A nanobody redesigned against a ketosteroid isomerase homolog

The target is a ketosteroid isomerase homolog from Alphaproteobacteria.

Target, residues numbered sequentially: MSDIAELEAAENARCNALMNNDVDGLAAMLADDLAHVHLNGNVDGKDAYLAGVRDRFRFLSVRRDNLQIRVIGDTAVMIGDLIQQTRTLETNTDFDIKAVTTQVWARQNGKWTLNTCHNALPA

Starting nanobody, also numbered sequentially: QVQLVESGGGLVQAGGSLRLSCAASGFTSPPWEDAWYRQAPGKEREWVAAILTFLGSAKYADSVKGRFTISRDNAKNTVYLQMNSLKPEDTAVYYCYVWNRRDYWGQGTQVTVSA

In silico complex, binder last:
């Protein structure tokens, strides 16, 4: 399987883990030093991000469109559209969210893990 | 230290309007979501409206759709609830709620709608 095909499969698995609320599966895909930049500008490390997925949000649908992937040795940059419907559990409200999302993946022990995820509002 | 200060409650006749405000201080970045809840005497606290701070997308409970509008002034870190066409059933203590990595609740402001 090519690096591009592996990275596409990894991102698809990440989206499925979110939609299934598979927090343990998601954690296995994330670097221990993850940086996740939310649309409001907050930056979470791995534990804070996973706590949000576990306790705050449900991801009713998650889709990536128009992905562009650049592989540079054991690092990959993935950029494209993020389209999701997210439920906030406290308010029990569903919001449609669109972003342009940049991700940095790193190959560690033959496996791609997500190191950085940066969400920005579309232009 | 984070503080939420509600204002704008009071007594109004049915059919009237009120605007609630919730001024937030002590946050280092904008919250993710603001909401209003209310609690009528003898009833459980219920959700009224919510807004995503970075998009302005808003959602409403069915009982207030078309009458209430939630909005936010990001520069002032303040969320509002414009309440129009008020009914006696809207009588409650209204609470500001903010999510920014954790829950924050205001102390509440009384709204009383007389027949």
């Amino acid at each position: 399987m090519s690096d591009i095909a592996e990275l596409e499969a990894a991102e698809n698995a990440r989206c499925n883990a979110l939609m299934n609320n598979d927090v343990d599966g998601l954690a296995a895909m994330l670097a221990d030093d993850l940086a996740h930049v939310h649309l409001n500008g907050n930056v979470d490390g791995k534990d804070a991000y996973l706590a949000g997925v576990r306790d705050r949000f449900r991801f009713l649908s998650v889709r990536r469109d128009n992905l562009q992937i650049r592989v540079i040795g054991d690092t990959a940059v993935m950029i494209g559209d993020l389209i999701q419907q997210t439920r906030t559990l406290e308010t029990n409200t569903d919001f449609d969210i669109k972003a342009v999302t940049t991700q940095v993946w790193a190959r560690q022990n033959g496996k791609w893990t997500l190191n950085t995820c940066h969400n920005a509002l579309p232009a | 230290q984070v503080q939420l200060v509600e204002s704008g409650g009071g007594l109004v006749q049915a059919g009237g309007s009120l605007r609630l405000s919730c001024a937030a201080s002590g946050f280092t970045s904008p919250p993710w979501e603001d909401a209003w809840y209310r609690q009528a005497p003898g009833k459980e606290r219920e959700w009224v409206a919510a807004i995503l701070t970075f998009l302005g997308s808003a959602k409403y409970a069915d009982s207030v759709k078309g009458r209430f509008t939630i909005s936010r002034d990001n520069a002032k870190n303040t969320v509002y609830l414009q309440m129009n066409s008020l009914k006696p059933e809207d009588t409650a203590v209204y609470y500001c709620y903010v999510w920014n990595r954790r829950d924050y609740w205001g102390q509440g402001t009384q709204v009383t709608v007389s027949a």

The structures and the verdicts below all come from a prediction model's view of the interface; none was measured in a laboratory.

The first mutant carried glutamate 33 to phenylalanine in CDR1, with leucine 52 to isoleucine and serine 57 to tyrosine in CDR2. It was predicted to come out far behind the starting design, which stayed the best design so far. Glu33 had paired with the target's Arg56 and hydrogen-bonded to Thr88, Thr91 and Thr93, while Leu52 and Ser57 packed against Phe95. The model could not place the mutant reliably. Phenylalanine cannot make glutamate's hydrogen bonds, which may have contributed.

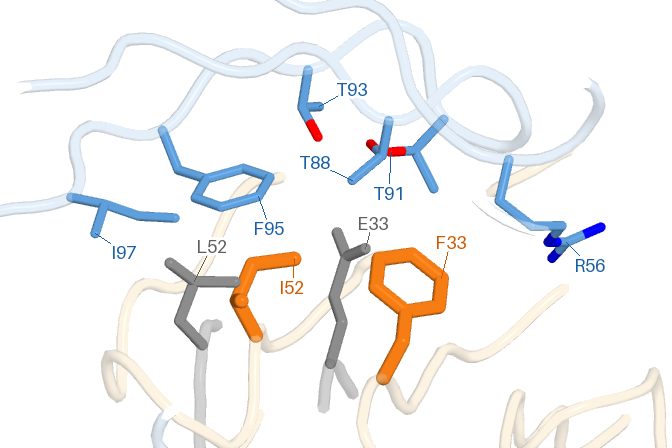
Glutamate 33 to phenylalanine and leucine 52 to isoleucine, with the old side chains gray, the new ones orange and target residues, including Arg56, Thr91 and Phe95, blue. These views use one predicted model apiece and draw its polar contacts as dashes; the text follows the consensus of the predictions, so the two can differ.

The next mutant combined proline 30 to asparagine and tryptophan 32 to phenylalanine in CDR1 with serine 57 to aspartate in CDR2. These substitutions likely made the binder tighter than the starting design, by prediction, and all three were carried forward. The backbone at position 30 kept its hydrogen bond to the target's Asn40 and gained one to Asn42, and the new Asn30 side chain bonded to the backbone of Asn40. Phe32 kept only the packing on Phe57 from tryptophan's wider set of contacts, and Asp57 lost most of serine's contact with Phe95. The polar Asn30 side chain offers a plausible reason, though the three changes were not separated.

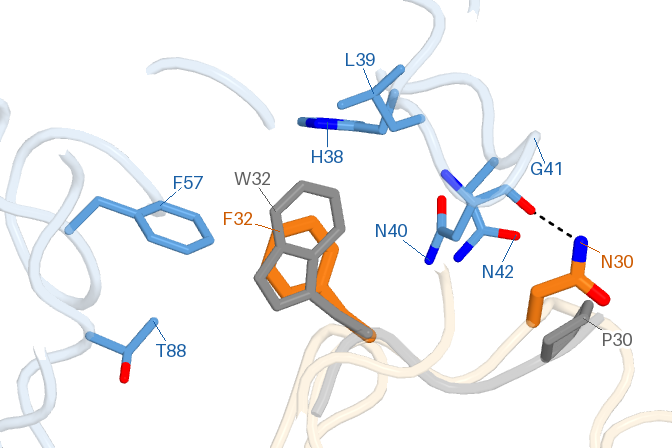
Tryptophan 32 to phenylalanine and proline 30 to asparagine, near target residues Asn40, Asn42 and Phe57.

Next came proline 31 to phenylalanine and alanine 35 to isoleucine in CDR1, with leucine 52 to tryptophan in CDR2. Relative to the best design so far, this was predicted to be a much poorer binder of the target, and it was dropped. Trp52 reached more of the target than Leu52 had, touching Phe57, Thr86, Thr88, Phe95 and Ile97, and Ile35 packed on Glu90 and Thr91. Yet Glu33 lost its salt bridge with Arg56, and Tyr37 lost its hydrogen bond to the backbone of Glu90. The bulk of tryptophan may have disturbed these neighbors.

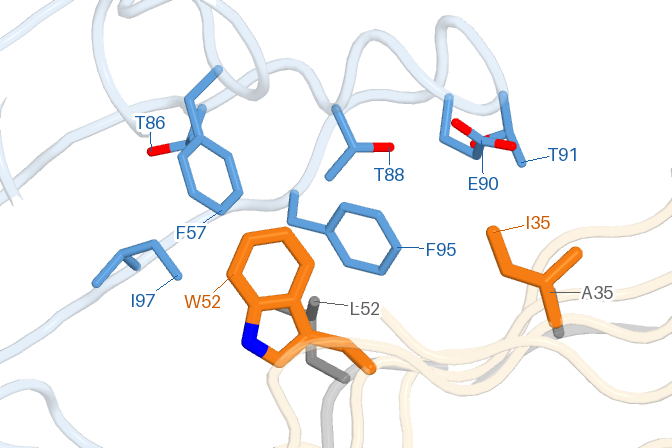
Leucine 52 to tryptophan and alanine 35 to isoleucine, near target residues Phe57, Thr91 and Phe95.

Another mutant paired leucine 55 to phenylalanine in CDR2 with tyrosine 97 to leucine and asparagine 100 to aspartate in CDR3. It was expected to fall far behind the best design so far, which was kept. Tyr97 had hydrogen-bonded to the target's Arg56 and packed on Glu90 and Thr91; Leu55 and Asn100 had made only marginal contacts. The mutant had no dependable predicted placement. Leucine cannot replace tyrosine's hydrogen bond, a possible factor.

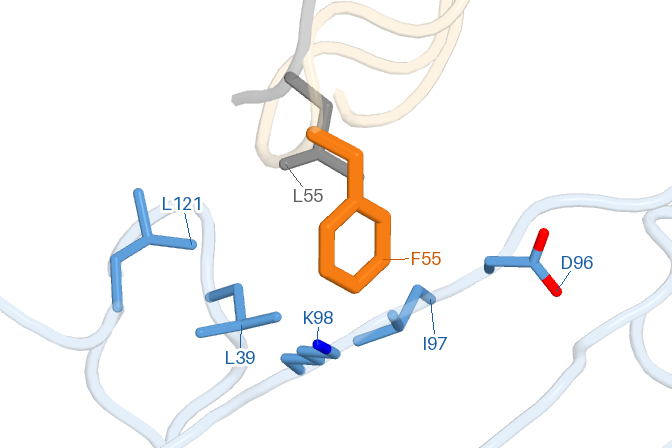
Leucine 55 to phenylalanine, with the mutant laid onto the earlier design's pose, near target residues Leu39, Ile97 and Leu121.

Proline 31 to tyrosine in CDR1 was then tested with phenylalanine 54 to leucine in CDR2. By prediction, the pair likely made a much looser binder than the best design so far, so neither was retained. The backbone of Pro31 had bonded to the target's Asn40, and Phe54 had packed on Leu39 and Asn40. Neither arrangement could be confirmed in the mutant, whose position was uncertain. Leucine, smaller than phenylalanine, may have covered that patch less well.

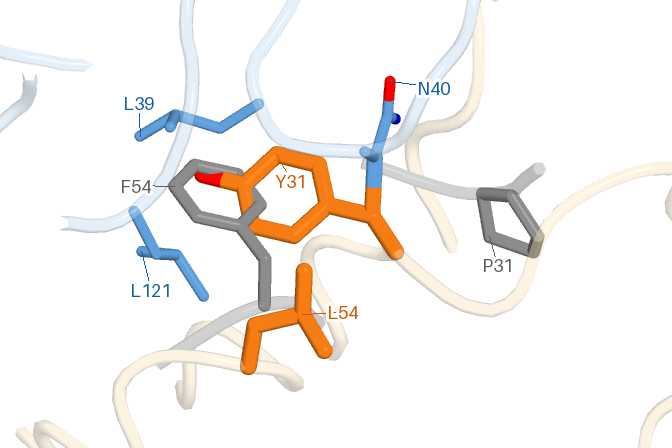
Phenylalanine 54 to leucine and proline 31 to tyrosine, near target residues Leu39, Asn40 and Leu121.

The following mutant had leucine 52 to proline and aspartate 57 to isoleucine in CDR2, plus arginine 101 to isoleucine in CDR3. It was predicted to be a far poorer binder of the target than the best design so far, which remained in place. Arg101 had formed a salt bridge with the target's Asp44, and its side chain had bonded to the backbone of Val43. Leu52 had packed on Phe95, which Asp57 only grazed. With no trustworthy pose, the new contacts are unknown, but isoleucine has no charge to offer Asp44.

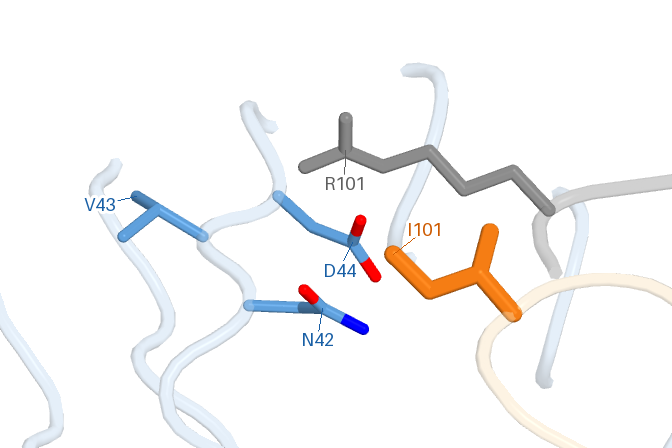
Arginine 101 to isoleucine, near target residues Asn42, Val43 and Asp44.

Serine 29 to alanine in CDR1, alanine 50 to glycine in CDR2 and tyrosine 97 to phenylalanine in CDR3 were tried together. The mutant was predicted to land far behind the best design so far and was set aside. Ser29 had grazed the target's Asn42, Ala50 had packed on Thr91, and Tyr97 had bonded to Arg56. The model lost confidence in the whole arrangement. Phenylalanine keeps tyrosine's ring but not its hydroxyl, so losing the bond to Arg56 may have mattered.

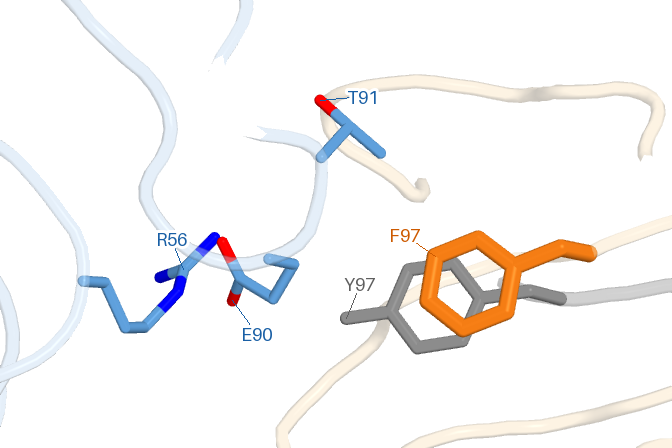
Tyrosine 97 to phenylalanine, near target residues Arg56, Glu90 and Thr91.

Alanine 50 to glycine returned, this time with asparagine 100 to glycine in CDR3. In the prediction, these substitutions likely made the binder much looser than the best design so far, and they were not kept. The nanobody settled in a different pose, where Gly50 had no lasting contact with the target and the backbone of Gly100 bonded to Lys98. Glycine lacks the small side chain that had packed on Thr91, though the loss cannot be assigned to either position.

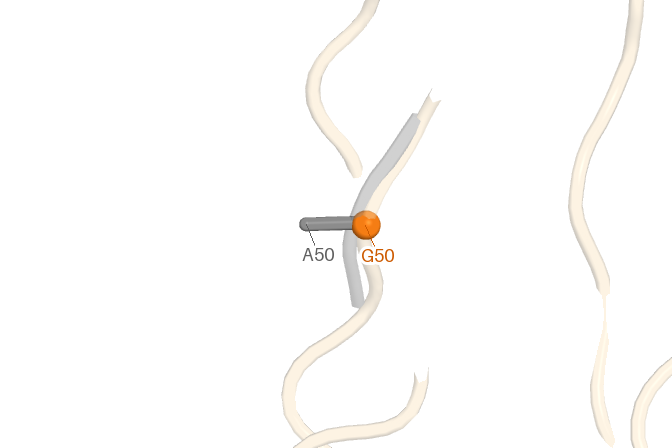
Alanine 50 to glycine, with the old binder laid onto the new pose and no target residue close enough to be drawn.

Next were asparagine 30 to histidine in CDR1, leucine 52 to arginine in CDR2 and tryptophan 99 to valine in CDR3. This was predicted to be a much poorer binder of the target than the best design so far, which stood unchanged. Asn30 had bonded to the target's Asn40 and Asn42, Leu52 had packed on Phe95, and Trp99 had lain against Arg56. No reliable interface emerged. Arginine would put a charge where a greasy side chain had met an aromatic one, a likely mismatch.

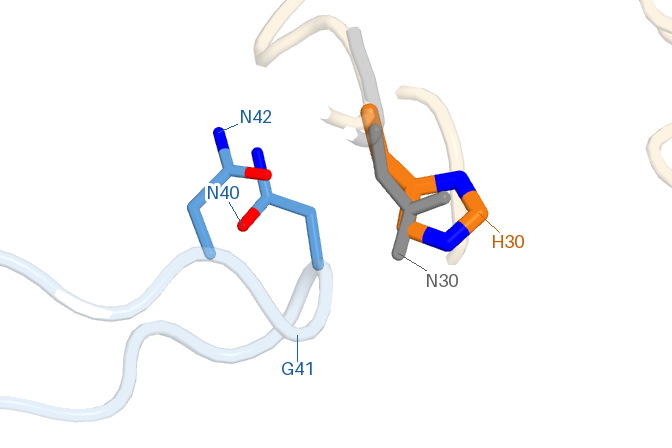
Asparagine 30 to histidine, near target residues Asn40, Gly41 and Asn42.

A further mutant carried asparagine 30 to arginine in CDR1 with tryptophan 99 to phenylalanine and arginine 101 to glycine in CDR3. It was expected to come out far behind the best design so far and went no further. Arg30 kept a backbone bond to the target's Asn40 but lost the other Asn30 bonds. Phe99 still packed on Arg56, while Gly101 merely brushed Asn42. Glu33 also lost its salt bridge with Arg56. Losing Arg101's charge opposite Asp44 is a reasonable partial explanation.

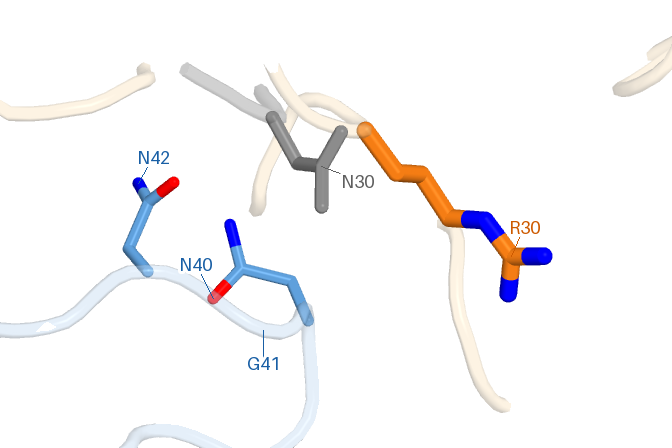
Asparagine 30 to arginine, near target residues Asn40, Gly41 and Asn42.

Proline 31 to leucine and phenylalanine 32 to asparagine in CDR1 were joined by lysine 59 to serine in CDR2. The predictions made this a much looser binder than the best design so far, and the earlier residues were kept. Phe32 had packed on the target's Phe57, and Lys59 on Thr93 and Phe95. The mutant could not be positioned with confidence. Asparagine is polar and has no ring to set against Phe57, which may be part of the reason.

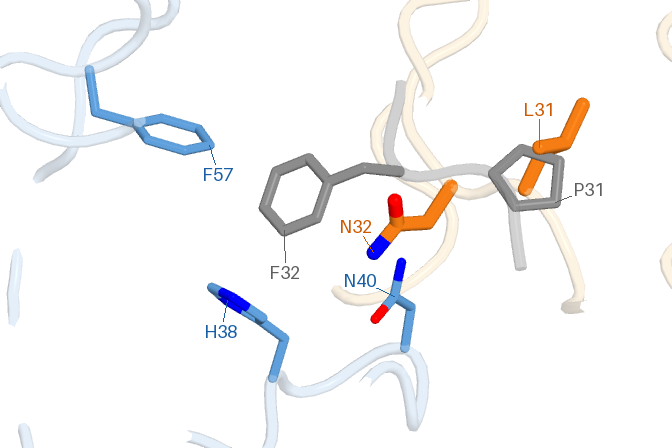
Phenylalanine 32 to asparagine and proline 31 to leucine, with the mutant laid onto the earlier design's pose, near target residues His38, Asn40 and Phe57.

Two CDR3 substitutions followed: tyrosine 97 to histidine and asparagine 100 to aspartate. Together they were predicted to give a poorer binder of the target than the best design so far, a plain loss rather than a large one, and were not carried forward. Neither new residue held a steady contact with the target, so Tyr97's bond to Arg56 was gone. Pro31, Glu33 and Tyr37 also lost polar contacts. Histidine's failure to replace the tyrosine bond may have contributed.

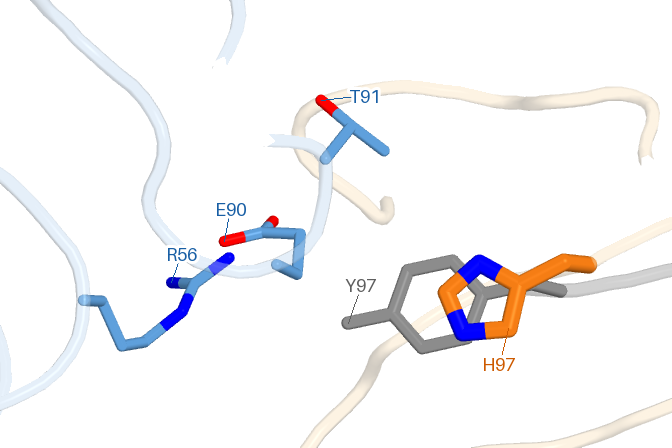
Tyrosine 97 to histidine, near target residues Arg56, Glu90 and Thr91.

Asparagine 100 to serine was then paired with arginine 102 to glutamate, both in CDR3. The mutant was predicted to come out ahead of the best design so far, and both substitutions were carried forward. Ser100 had no steady contact, but Glu102 came near the target's Arg56, where Arg102 had touched nothing. Asp103 gained a salt bridge with Arg56 as Glu33 lost its own. A negative charge suits this positive residue better than arginine's positive one, a likely part of the gain.

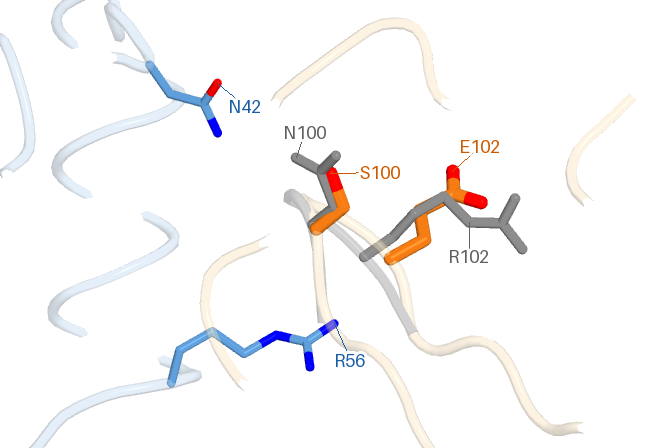
Asparagine 100 to serine and arginine 102 to glutamate, near target residues Asn42 and Arg56.

Asparagine 30 to threonine in CDR1 was tested with lysine 59 to asparagine in CDR2. By prediction, the pair likely made the binder much looser than the best design so far, which was retained. Thr30 kept the backbone bonds to the target's Asn40 and Asn42 but lost the side-chain bond to Asn40's backbone. Asn59 still packed on Thr93 and gained a bond to the backbone of Asp94, but no longer packed on Phe95. The shorter asparagine may simply cover less of that surface than lysine.

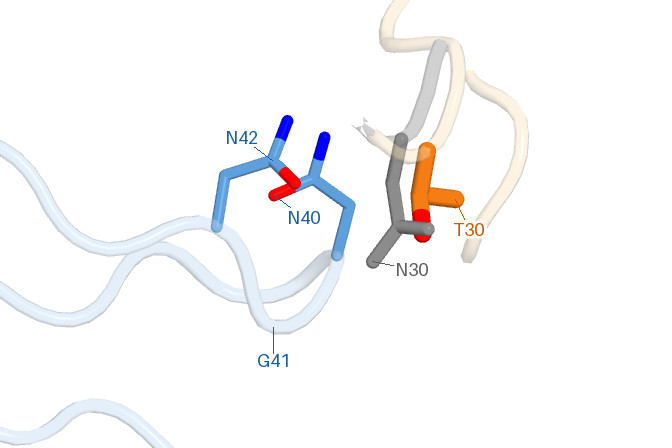
Asparagine 30 to threonine, near target residues Asn40, Gly41 and Asn42.

The next combination was asparagine 30 to arginine and phenylalanine 32 to tryptophan in CDR1, with glutamate 102 to glycine in CDR3. It was predicted to be a far poorer binder of the target than the best design so far, and was discarded. Phe32 had packed on the target's Asn40 and Phe57, and Glu102 had sat close to Arg56. The new interface was too uncertain to read. Glycine removes the negative charge near Arg56, perhaps one cause among several.

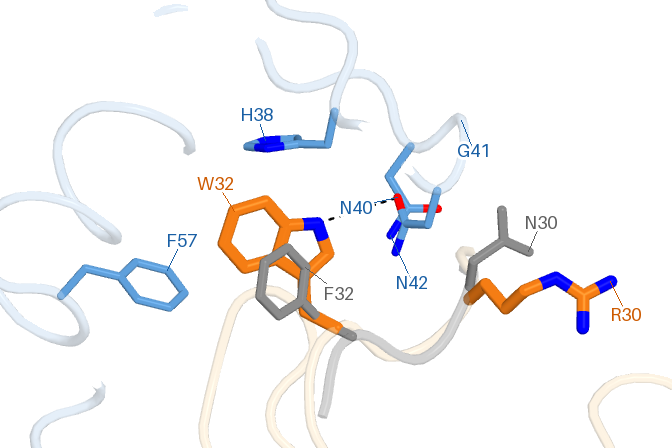
Phenylalanine 32 to tryptophan and asparagine 30 to arginine, near target residues Asn40, Asn42 and Phe57.

Phenylalanine 32 to arginine in CDR1 was combined with aspartate 57 to tyrosine in CDR2 and tryptophan 99 to phenylalanine in CDR3. The mutant was expected to finish far behind the best design so far, so nothing changed. Phe32 had packed on the target's Asn40 and Phe57, and Trp99 on Arg56 and Phe57. The prediction settled on no clear replacement. Arginine would bring a positive charge to a spot where an aromatic ring had met Phe57, which probably fits poorly.

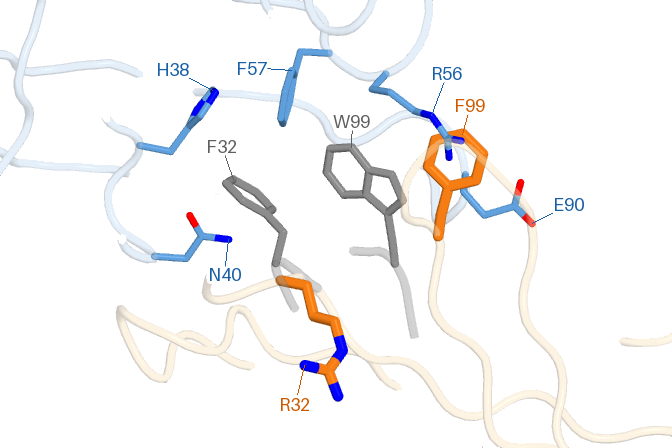
Phenylalanine 32 to arginine and tryptophan 99 to phenylalanine, with the mutant laid onto the earlier design's pose, near target residues Asn40, Arg56 and Phe57.

Serine 29 to asparagine and aspartate 34 to leucine in CDR1 were introduced with glycine 56 to aspartate in CDR2. In the model's view, they likely made the binder tighter than the best design so far, and all three were carried forward. Asn29 only grazed the target's Asn42, as Ser29 had, and neither Leu34 nor Asp56 held a steady contact. Elsewhere, Phe54 now packed on Leu121 and Leu55 on Phe95. The substituted residues' own contacts do not explain the gain.

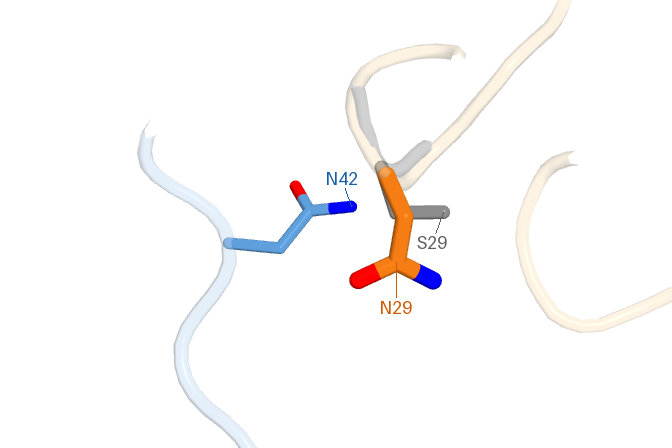
Serine 29 to asparagine, near target residue Asn42.

Proline 31 to leucine in CDR1 was tried with leucine 52 to lysine and threonine 53 to leucine in CDR2. This was predicted to be a much poorer binder of the target than the best design so far, which was left as it stood. Leu52 had packed on the target's Phe95, the backbone of Pro31 had bonded to Asn40, and Thr53 had only skimmed Asn40. The mutant had no settled pose. Lysine's charge is a poor match for Leu52's greasy contact, a possible contributor.

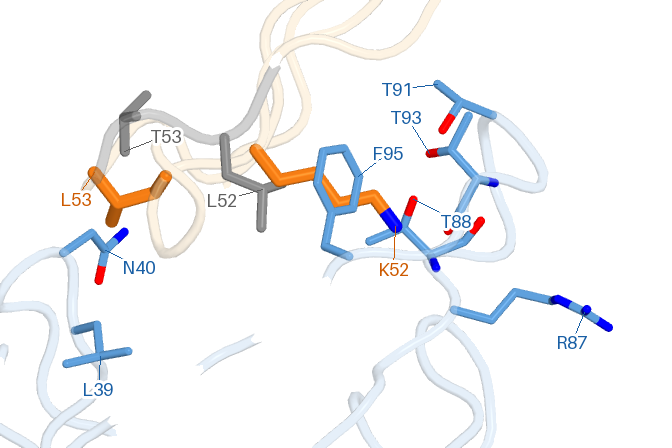
Leucine 52 to lysine and threonine 53 to leucine, with the mutant laid onto the earlier design's pose, near target residues Leu39, Asn40 and Phe95.

The overall best was therefore the mutant that added Asn29, Leu34 and Asp56 to the earlier gains. It was predicted to be a far better binder than the starting design.

Final design: QVQLVESGGGLVQAGGSLRLSCAASGFTNNPFELAWYRQAPGKEREWVAAILTFLDDAKYADSVKGRFTISRDNAKNTVYLQMNSLKPEDTAVYYCYVWSREDYWGQGTQVTVSA

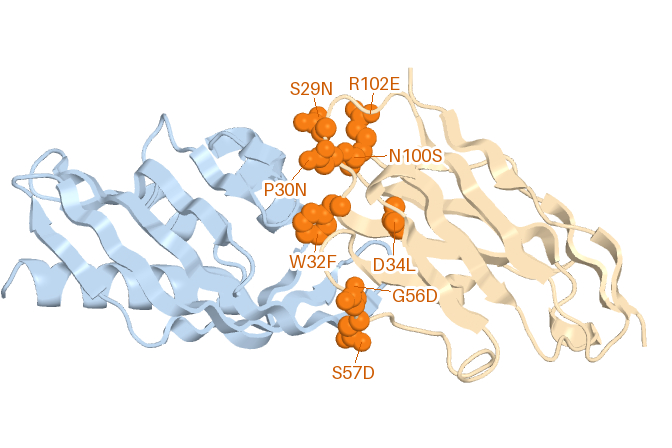
The whole final complex, with the target pale blue, the binder pale orange and the side chains that differ from the start shown as orange spheres.

What this target wants from a binder can be stated only as what the predictions favor, because every mutant changed at least two residues and no single effect was isolated. In CDR1, they favor asparagine at 30, which bonds to the target's Asn40 and Asn42; histidine, arginine and threonine all appeared in losing combinations. They favor proline at 31, phenylalanine at 32 against Phe57, and glutamate at 33, whose hydrogen bonds to Thr88, Thr91 and Thr93 persisted even after its salt bridge with Arg56 was gone.

In CDR2, the target's Phe95 and its neighbors seem to want a medium-sized greasy residue at 52. Leucine held there, while isoleucine, tryptophan, proline, arginine and lysine all came with large predicted losses. Alanine at 50, phenylalanine at 54, leucine at 55 and lysine at 59 also look worth keeping.

In CDR3, the predictions favor tyrosine at 97, tryptophan at 99 against Arg56 and Phe57, and a positive charge at 101 to meet Asp44. Near Arg56, negative charge at 102 and 103 looks helpful. Position 100 makes little contact: serine was accepted there, while aspartate and glycine occurred only in losing mutants. The substitutions to avoid are those that put charge at 52, remove it at 101, or trade the aromatic residue at 32 for a polar or charged one.